# Shaping an antibody interface against a Methylacidiphilum protein

The starting design is an antibody Fv, a pair of heavy and light variable domains, with no reliably predicted position on its target. That target is a gamma-butyrobetaine hydroxylase-like N-terminal domain-containing protein from Methylacidiphilum.

Target sequence: MIIPQRFEIVGNYLAIQWSDLSESLIALEKLRKNCPCALCQGESTILTKAKAPKLAFGPKSMELKEIRMIGSYALQCFWGDGHQSGIYPFSLLLELGKEKE

Starting design: VH: EVQLVQSGAEVKKPGASVKVSCKASGYTFTDRWMHWVRQAPGQGLEWIGGILPSSGLTKYRQKFQGRVTMTADTSTSTVYMELSSLRSEDTAVYYCAREVPKQTPGRLFTIPSVWGQGTLVTVSS VL: DVQVTQSPSSLSASVGDRVTITCRSSQSGSPLFESDPFSWYLHKPGKAPQLLIYEASNRASGVPDRFSGSGSGTDFTLTISSLQPEDFATYYCMQSLAVPLTFGQGTKVEIK

A model of the two together, with the target as the first chain:
């Protein structure tokens, strides 16, 4: 099972070292825009799906303040704008950390 | 105040098992890794492993893999370390230690910080 | 496993002396990360170990100012600026760069 053994906020990135010693570097903007919570994914399927989170983005919404381990499966991210409902499964973090194709 | 109170000294014969307890108070038990570290007479400190009580997730030093089992009972805020197939070289003082509080992100688990009083386990024929 | 080696294994000193203990790691941290996950512990017979320094240079809560840590990469130093009677103990460095966590072999600081 691959789990993060080390994670830090480094500049505008979240750096993760996984239990297999592989590493991920995720831009904070990418992390915030891919927040998996219901609000950030949109509750309406029509016009407002991702609109409110993207339109509310300011300097504080991209500032990662704290990361908390949730059980053995996810990290919770706490942002400078007070947003904290994002529970990122390790599989999502691994996917976000892949090099751009 | 954070306190870790360990079970009392044990005398065991080679081949037996020992189960040492570590009762925690003064913090949110489920959210912090508990480390186990030992010191044999005349030797340095040796990390054995750790457990995250909320999930039961464990990490063991490879030399103990297969002989050590760590468990947590969240209802009593107690962590247990069981070491089986005891040998004379397992004679040591065994410490539980809670990790440094995670006020800022940085690691899955951090380093031993608050320590229990230690439990002497003596393995002799 | 990451190995850490302390120097010296023991030393004799007097109250008031400046004491320096070094720790060398077999591996350095990834350049991806800014922190140095190395720490120092004090251990007296019959007592639990005590955390002195974490992240190479940060003093743990309640640790006197005479204790300081420095270094980076693979080389780390604990300095006691003016040795006190309560400082005669064994000191350990520890790496938390990788699992398993590993301690140095210890440095015994004895009264001269």
């Amino acid at each position: 099972m691959i789990i993060p053994q080390r994670f830090e906020i480094v500049g505008n990135y979240l750096a993760i070292q996984w239990s297999d010693l592989s590493e991920s570097l995720i831009a904070l903007e990418k992390l915030r825009k891919n927040c998996p919570c219901a609000l950030c994914q949109g509750e309406s399927t029509i016009l407002t799906k991702a609109k409110a989170p993207k339109l509310a983005f300011g300097p504080k919404s991209m500032e990662l303040k704290e990361i908390r381990m949730i059980g053995s499966y996810a990290l919770q991210c706490f942002w400078g704008d007070g947003h904290q409902s994002g529970i990122y499964p390790f599989s999502l973090l691994l996917e976000l950390g892949k090099e751009k194709e | 105040e954070v306190q870790l109170v360990q079970s009392g000294a044990e005398v065991k014969k080679p081949g037996a098992s020992v189960k040492v307890s570590c009762k925690a108070s003064g913090y949110t038990f489920t959210d912090r890794w508990m480390h186990w570290v030992r010191q044999a007479p005349g030797q340095g400190l040796e990390w054995i492993g750790g457990i995250l009580p909320s999930s039961g997730l464990t990490k063991y030093r490879q030399k103990f893999q297969g002989r050590v089992t760590m468990t947590a009972d969240t209802s009593t805020s107690t962590v247990y370390m069981e070491l089986s197939s005891l040998r004379s070289e397992d004679t040591a003082v065994y410490y539980c230690a809670r990790e440094v509080p995670k006020q800022t992100p940085g690691r899955l688990f951090t380093i031993p910080s608050v320590w229990g009083q230690g439990t002497l386990v003596t393995v002799s024929s | 496993d990451v190995q850490v080696t302390q120097s010296p294994s023991s030393l004799s000193a007097s109250v008031g002396d400046r004491v320096t203990i070094t720790c060398r790691s077999s591996q350095s941290g990834s350049p991806l990360f800014e922190s140095d996950p190395f720490s120092w512990y004090l251990h007296k017979p019959g007592k639990a170990p005590q955390l002195l320094i974490y992240e190479a240079s940060n003093r743990a809560s309640g640790v006197p100012d005479r204790f300081s840590g420095s270094g980076s990469g693979t080389d780390f130093t604990l300095t006691i600026s003016s040795l006190q009677p309560e400082d005669f103990a064994t000191y350990y460095c520890m790496q938390s760069l990788a699992v398993p966590l590993t301690f140095g072999q210890g440095t015994k600081v004895e009264i001269k």

All structures and binding outcomes here are computational estimates, and none has been measured. Residues are numbered sequentially along each chain. Each mutant is made from, and compared with, the best design so far, called the working design.

## The second heavy loop

We begin with heavy leucine 52 to valine, with no dependable picture of what the leucine touches. This substitution produces a predicted gain in binding and enters the working design. Val52 makes no consistent target contact, so the benefit may be indirect, perhaps through how neighboring loops settle.

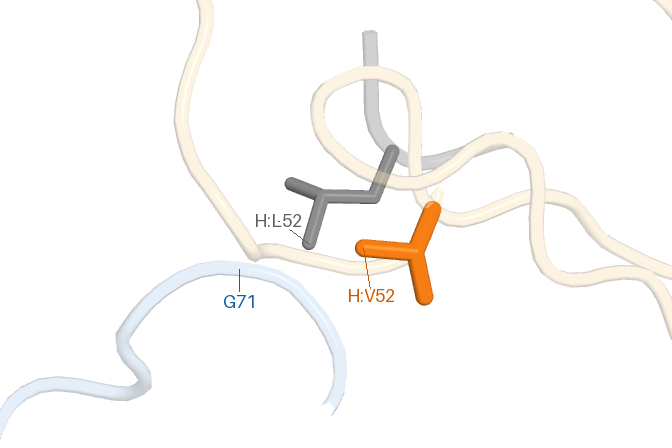
Heavy leucine 52 to valine, with the old side chain gray, the new one orange and target Gly71 blue. Dashes in these pictures mark polar contacts in a single prediction; only those that persist from model to model count as bonds in the text.

## The first light loop and the heavy-chain contacts

Next comes light leucine 32 to isoleucine, where the leucine rests against target Glu23 and Leu25. I read the prediction as neutral for binding, and the leucine stays. Isoleucine keeps both contacts and adds target Ala15, suggesting that either aliphatic shape fits.

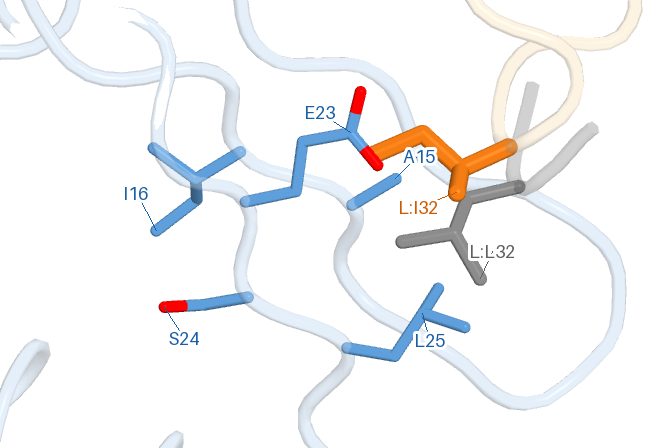
Light leucine 32 to isoleucine, with target Ala15, Glu23 and Leu25.

Light serine 30 to histidine replaces a hydrogen-bond partner of target Glu23. In this mutant, modelled binding is far weaker than in the working design. No clear placement emerges; the ring may be too large for the serine's spot.

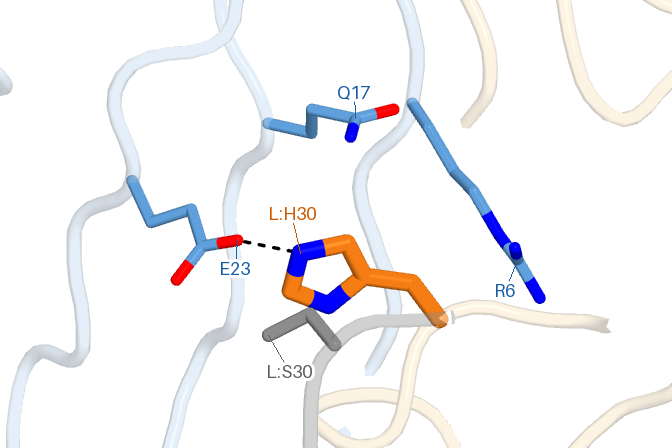
Light serine 30 to histidine, with target Arg6, Gln17 and Glu23.

Now pair heavy leucine 57 to isoleucine with heavy leucine 108 to isoleucine. Leu57 touches target Ile3, while Leu108 lies against target Phe7, their backbones hydrogen-bonded. If the binder takes on both, its engagement is expected to be impaired. The complex becomes uncertain. Branching near the backbone might disturb the pairing with Phe7, but neither substitution can be singled out.

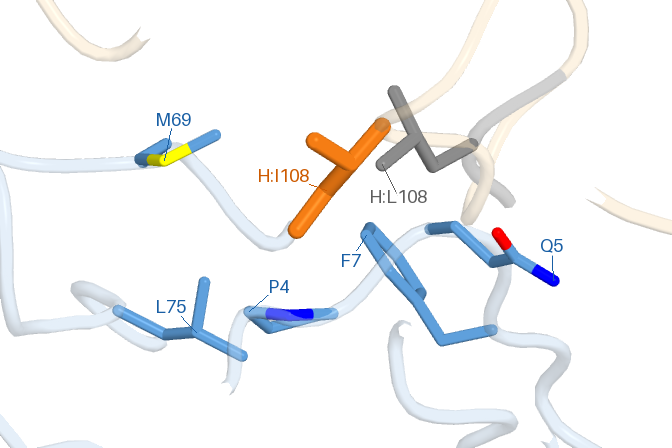
Heavy leucine 108 to isoleucine, with target Pro4, Gln5 and Phe7.

Light phenylalanine 33 to valine alters a residue spanning target Arg6, Phe7, Glu8, Ala15, Ile16 and Gln17. Introducing it sharply lowers predicted affinity and leaves the docking unresolved. Valine is hydrophobic too, but probably too small to cover both stretches of strand.

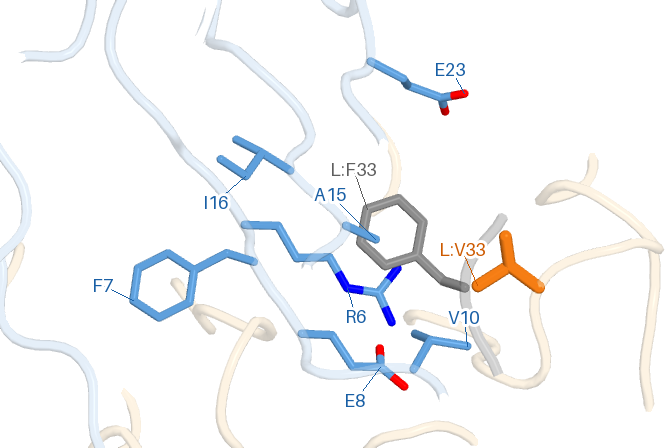
Light phenylalanine 33 to valine, overlaid on the earlier pose, with target Arg6, Phe7, Glu8 and Ala15.

Light proline 37 to aspartate changes a residue that leans on target Arg6. In the working design, it produces a loss in computed binding, with no trustworthy arrangement. An acid could in principle pair with arginine, but proline's rigidity may matter more here.

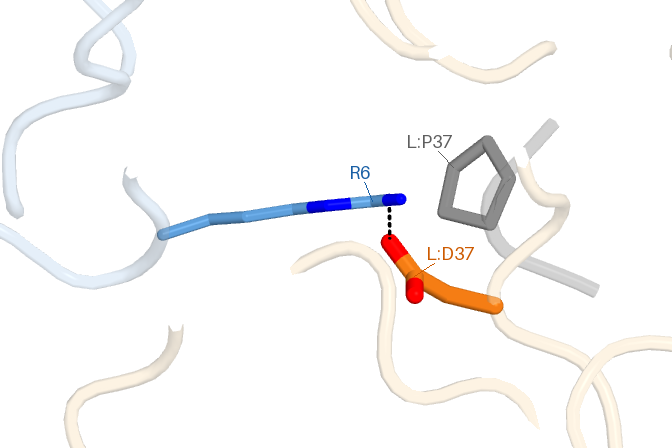
Light proline 37 to aspartate, with target Arg6.

Light phenylalanine 33 to leucine and light proline 37 to glutamine together change the strand-covering ring and that Arg6 contact. To my eye, the prediction is a large loss for binding. The new contacts are unclear, and reduced coverage, a looser loop or both could be responsible.

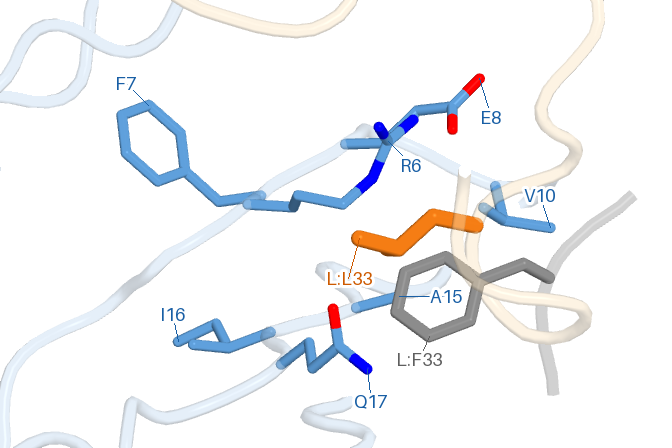
Light phenylalanine 33 to leucine, with target Arg6 to Glu8 and Ala15 to Gln17.

## The second light loop and the target's acidic side chains

Light glutamate 55 to tyrosine affects a residue with no lasting target contact. In this mutant, predicted binding is much weaker, and the binder has no settled orientation. The contacts do not explain this result.

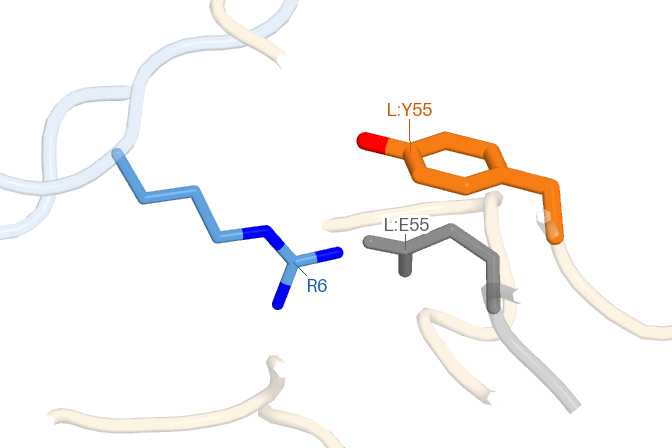
Light glutamate 55 to tyrosine, with target Arg6.

Light serine 30 to asparagine comes with light phenylalanine 33 to aspartate, replacing the partner of target Glu23 and the ring across the strands. With both, engagement is expected to be severely impaired. No convincing complex results. Aspartate removes nonpolar surface and might repel target Glu8, though its share of the loss is unknown.

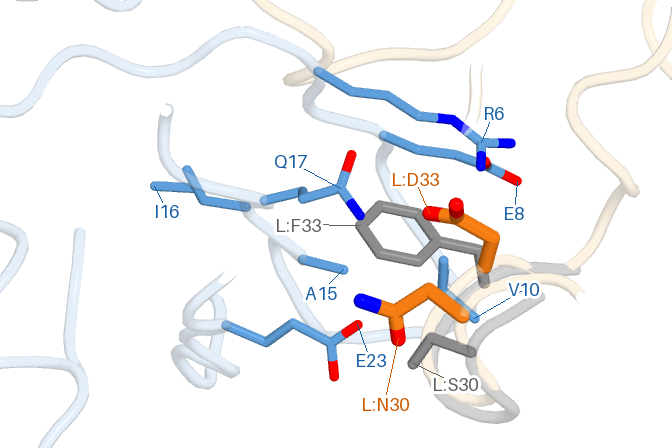
Light phenylalanine 33 to aspartate and serine 30 to asparagine, overlaid on the earlier pose, with target Glu8, Ala15 and Glu23.

Heavy leucine 57 to tyrosine is combined with heavy arginine 107 to lysine. The leucine touches target Ile3, and the arginine forms a salt bridge with target Glu8. Introducing the pair keeps predicted affinity about level, and neither is retained. Tyr57 only grazes target Met1 and Ser19, while Lys107 touches Glu8 without the bridge. Either the old interactions are dispensable or the changes offset each other.

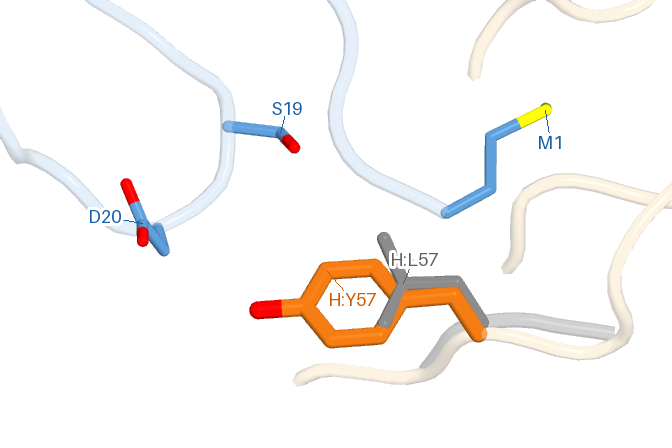
Heavy leucine 57 to tyrosine, with the old binder overlaid on the new pose beside target Met1, Ser19 and Asp20.

Heavy threonine 110 to serine trims a residue lying against target Gln5, while light serine 30 to tyrosine enlarges the partner of target Glu23. Together they produce a large loss in modelled binding, and the geometry is indeterminate. Crowding by tyrosine is plausible, but threonine's missing methyl group could contribute.

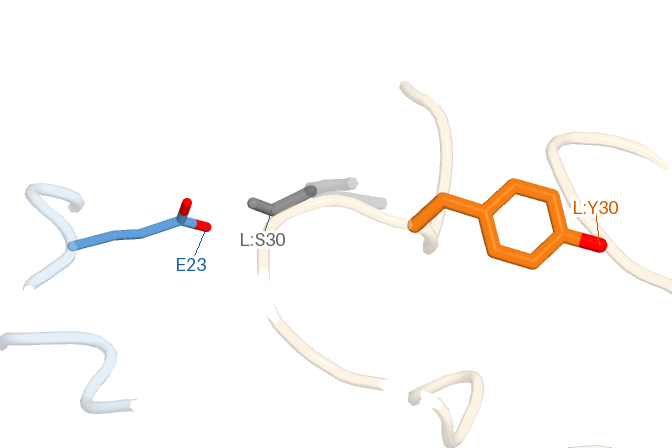
Light serine 30 to tyrosine, with target Glu23.

## The first and third heavy loops

Heavy tryptophan 33 to leucine exchanges a ring that sits against target Ile3. As I see it, this is a predicted loss for binding. The mutant cannot be placed with confidence; leucine probably cannot supply the indole's broad surface.

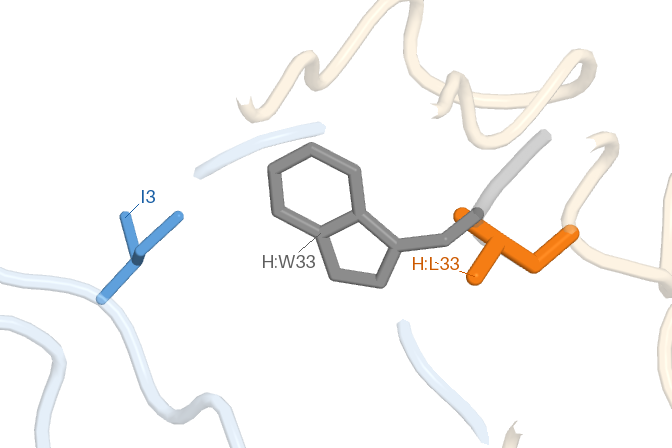
Heavy tryptophan 33 to leucine, with target Ile3.

Heavy tryptophan 33 to phenylalanine revisits that Ile3 contact, alongside light serine 96 to threonine, a position without regular target contact. In this mutant, computed binding is weaker and the placement doubtful. An aromatic ring alone may not replace tryptophan, although the light substitution clouds that inference.

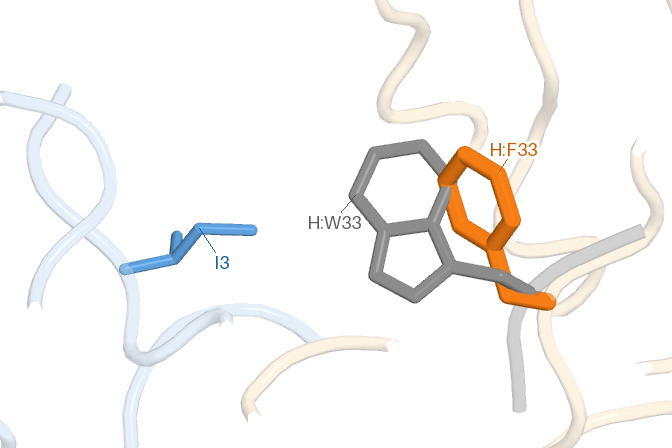
Heavy tryptophan 33 to phenylalanine, overlaid on the earlier pose, with target Ile3.

Heavy lysine 102 to asparagine changes another residue with no persistent hold on the target. If the binder takes it on, engagement is expected to be preserved, and the working design keeps lysine. Asparagine just brushes target Ile67, consistent with a peripheral position.

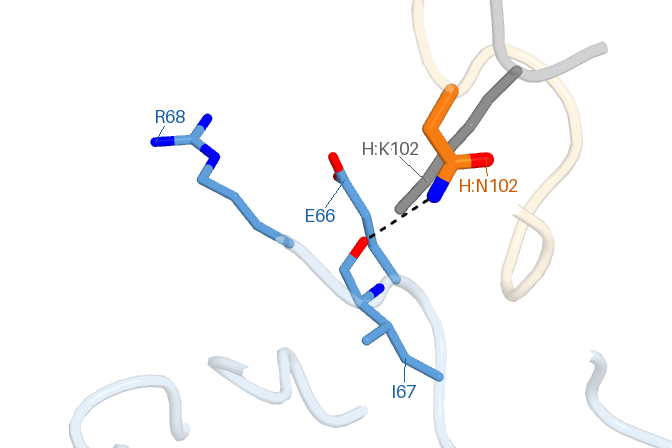
Heavy lysine 102 to asparagine, with target Glu66, Ile67 and Arg68.

## Around target Glu23

Light leucine 32 to histidine returns to the contact with target Glu23 and Leu25. Introducing it lowers predicted affinity and leaves the interface poorly defined. Since isoleucine is tolerated, this spot seems to prefer an aliphatic side chain to a polar ring.

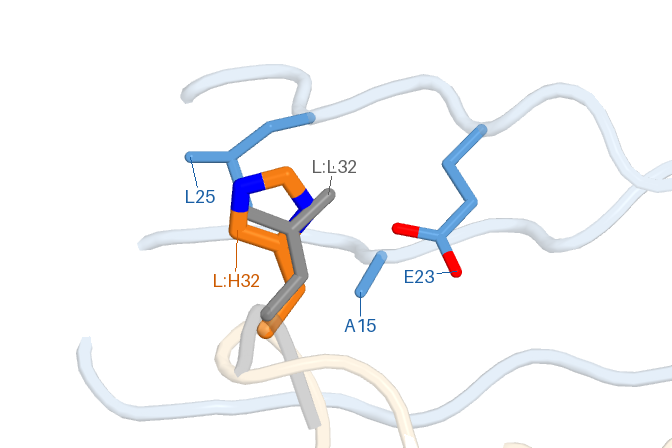
Light leucine 32 to histidine, with target Ala15, Glu23 and Leu25.

Light serine 30 to asparagine now appears alone, at the hydrogen bond to target Glu23. It produces a steep loss in predicted binding, with no reliable structure. Asparagine can also donate hydrogen bonds, so that ability is apparently insufficient.

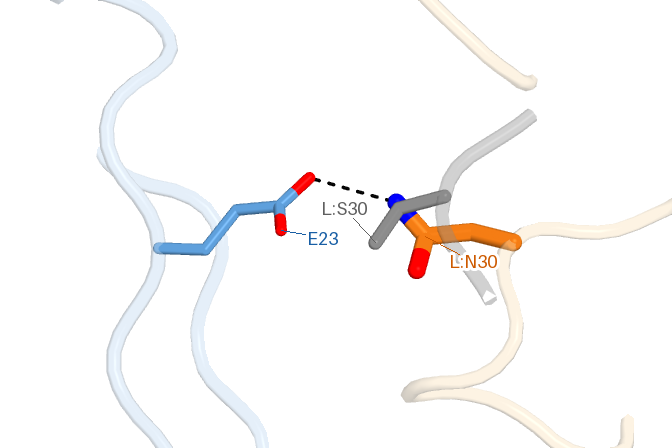
Light serine 30 to asparagine, with target Glu23.

Light serine 30 to arginine puts a positive charge on the same Glu23 partner. I read the computed result as a major loss for binding. The docking is again unresolved. Every replacement tried here is larger than serine, which suggests a limit set by space or loop shape.

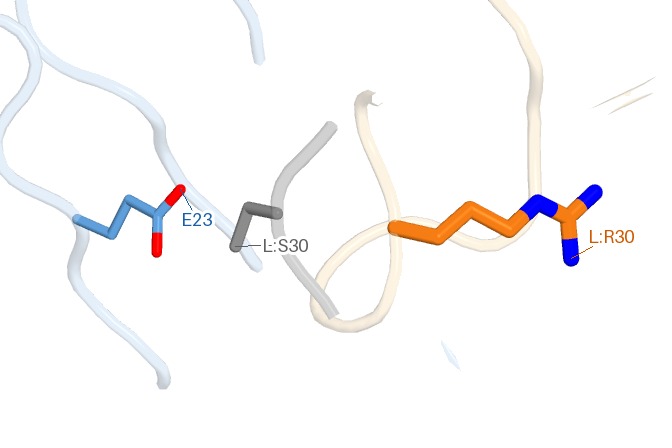
Light serine 30 to arginine, with target Glu23.

## The target's amino terminus and first strand

Heavy aspartate 31 to tyrosine comes with heavy glycine 106 to arginine. The aspartate touches target Met69, and the glycine shares a backbone hydrogen bond with target Ile9. In this mutant, predicted binding is far stronger, and it becomes the working design.

Tyr31 lies against target Met1, Ile3 and Ser72. Arg106 keeps the backbone bond, rests on Ile9 and hydrogen-bonds to the backbone of target Leu64. The binder also shifts: heavy Arg32 now touches target Ile3 and bonds to the backbone of target Pro4, while heavy Trp33 bonds to the backbone of target Ser19. Light Ser30 loses its bond to target Glu23, so that bond appears dispensable in this pose. Broader packing and new hydrogen bonds probably explain the gain, but neither substitution can take sole credit.

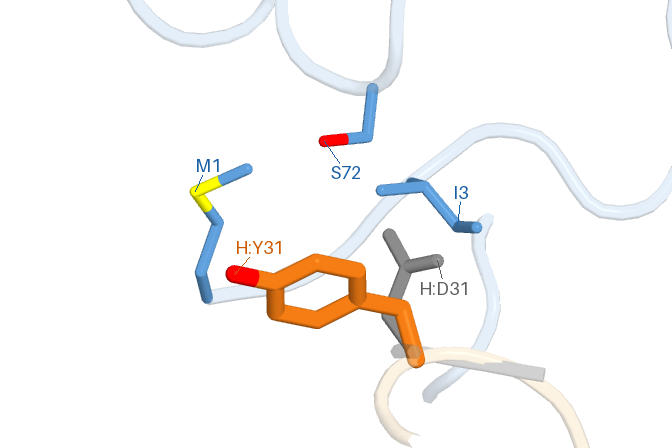
Heavy aspartate 31 to tyrosine, with the old binder overlaid on the new pose beside target Met1, Ile3 and Ser72.

## The whole interface

The best design overall carries heavy Val52, Tyr31 and Arg106, with the light chain unchanged. Its predicted binding is far better than the starting design's, though confidence in the modelled interface is only moderate.

Final design: VH: EVQLVQSGAEVKKPGASVKVSCKASGYTFTYRWMHWVRQAPGQGLEWIGGIVPSSGLTKYRQKFQGRVTMTADTSTSTVYMELSSLRSEDTAVYYCAREVPKQTPRRLFTIPSVWGQGTLVTVSS VL: DVQVTQSPSSLSASVGDRVTITCRSSQSGSPLFESDPFSWYLHKPGKAPQLLIYEASNRASGVPDRFSGSGSGTDFTLTISSLQPEDFATYYCMQSLAVPLTFGQGTKVEIK

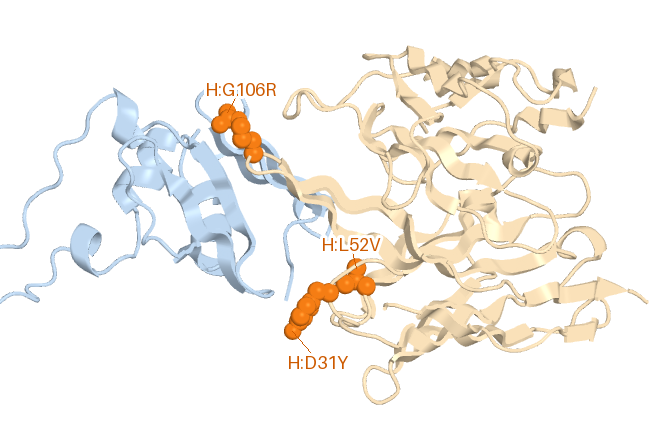
The final complex, with the target pale blue, the binder pale orange and side chains that differ from the start as orange spheres.

The predictions favor a binder whose third heavy loop runs along the target's first strand. Heavy Arg106, Leu108 and Thr110 pair backbone to backbone with target Ile9, Phe7 and Gln5, respectively. Heavy Gln103 and Pro105 secure the backbone of target Ile67, and heavy Arg107 meets target Glu8, although lysine is tolerated there in one double mutant. Near the target's amino terminus, large side chains are favored: heavy Tyr31, introduced together with Arg106, followed by Arg32 and Trp33. Behind these contacts, valine is preferred to leucine at heavy position 52.

On the light chain, the predictions favor a small serine at 30, an aliphatic residue at 32, phenylalanine across the strands at 33 and proline against target Arg6 at 37. Light Ser35 adds hydrogen bonds to target Arg6 and Glu8. The predictions argue against enlarging light Ser30, shrinking the aromatic residue at position 33 of either chain, or adding a charge merely because an opposite one lies nearby. They also disfavor tyrosine in place of light Glu55, a reminder that a residue without steady target contact is not necessarily free to change.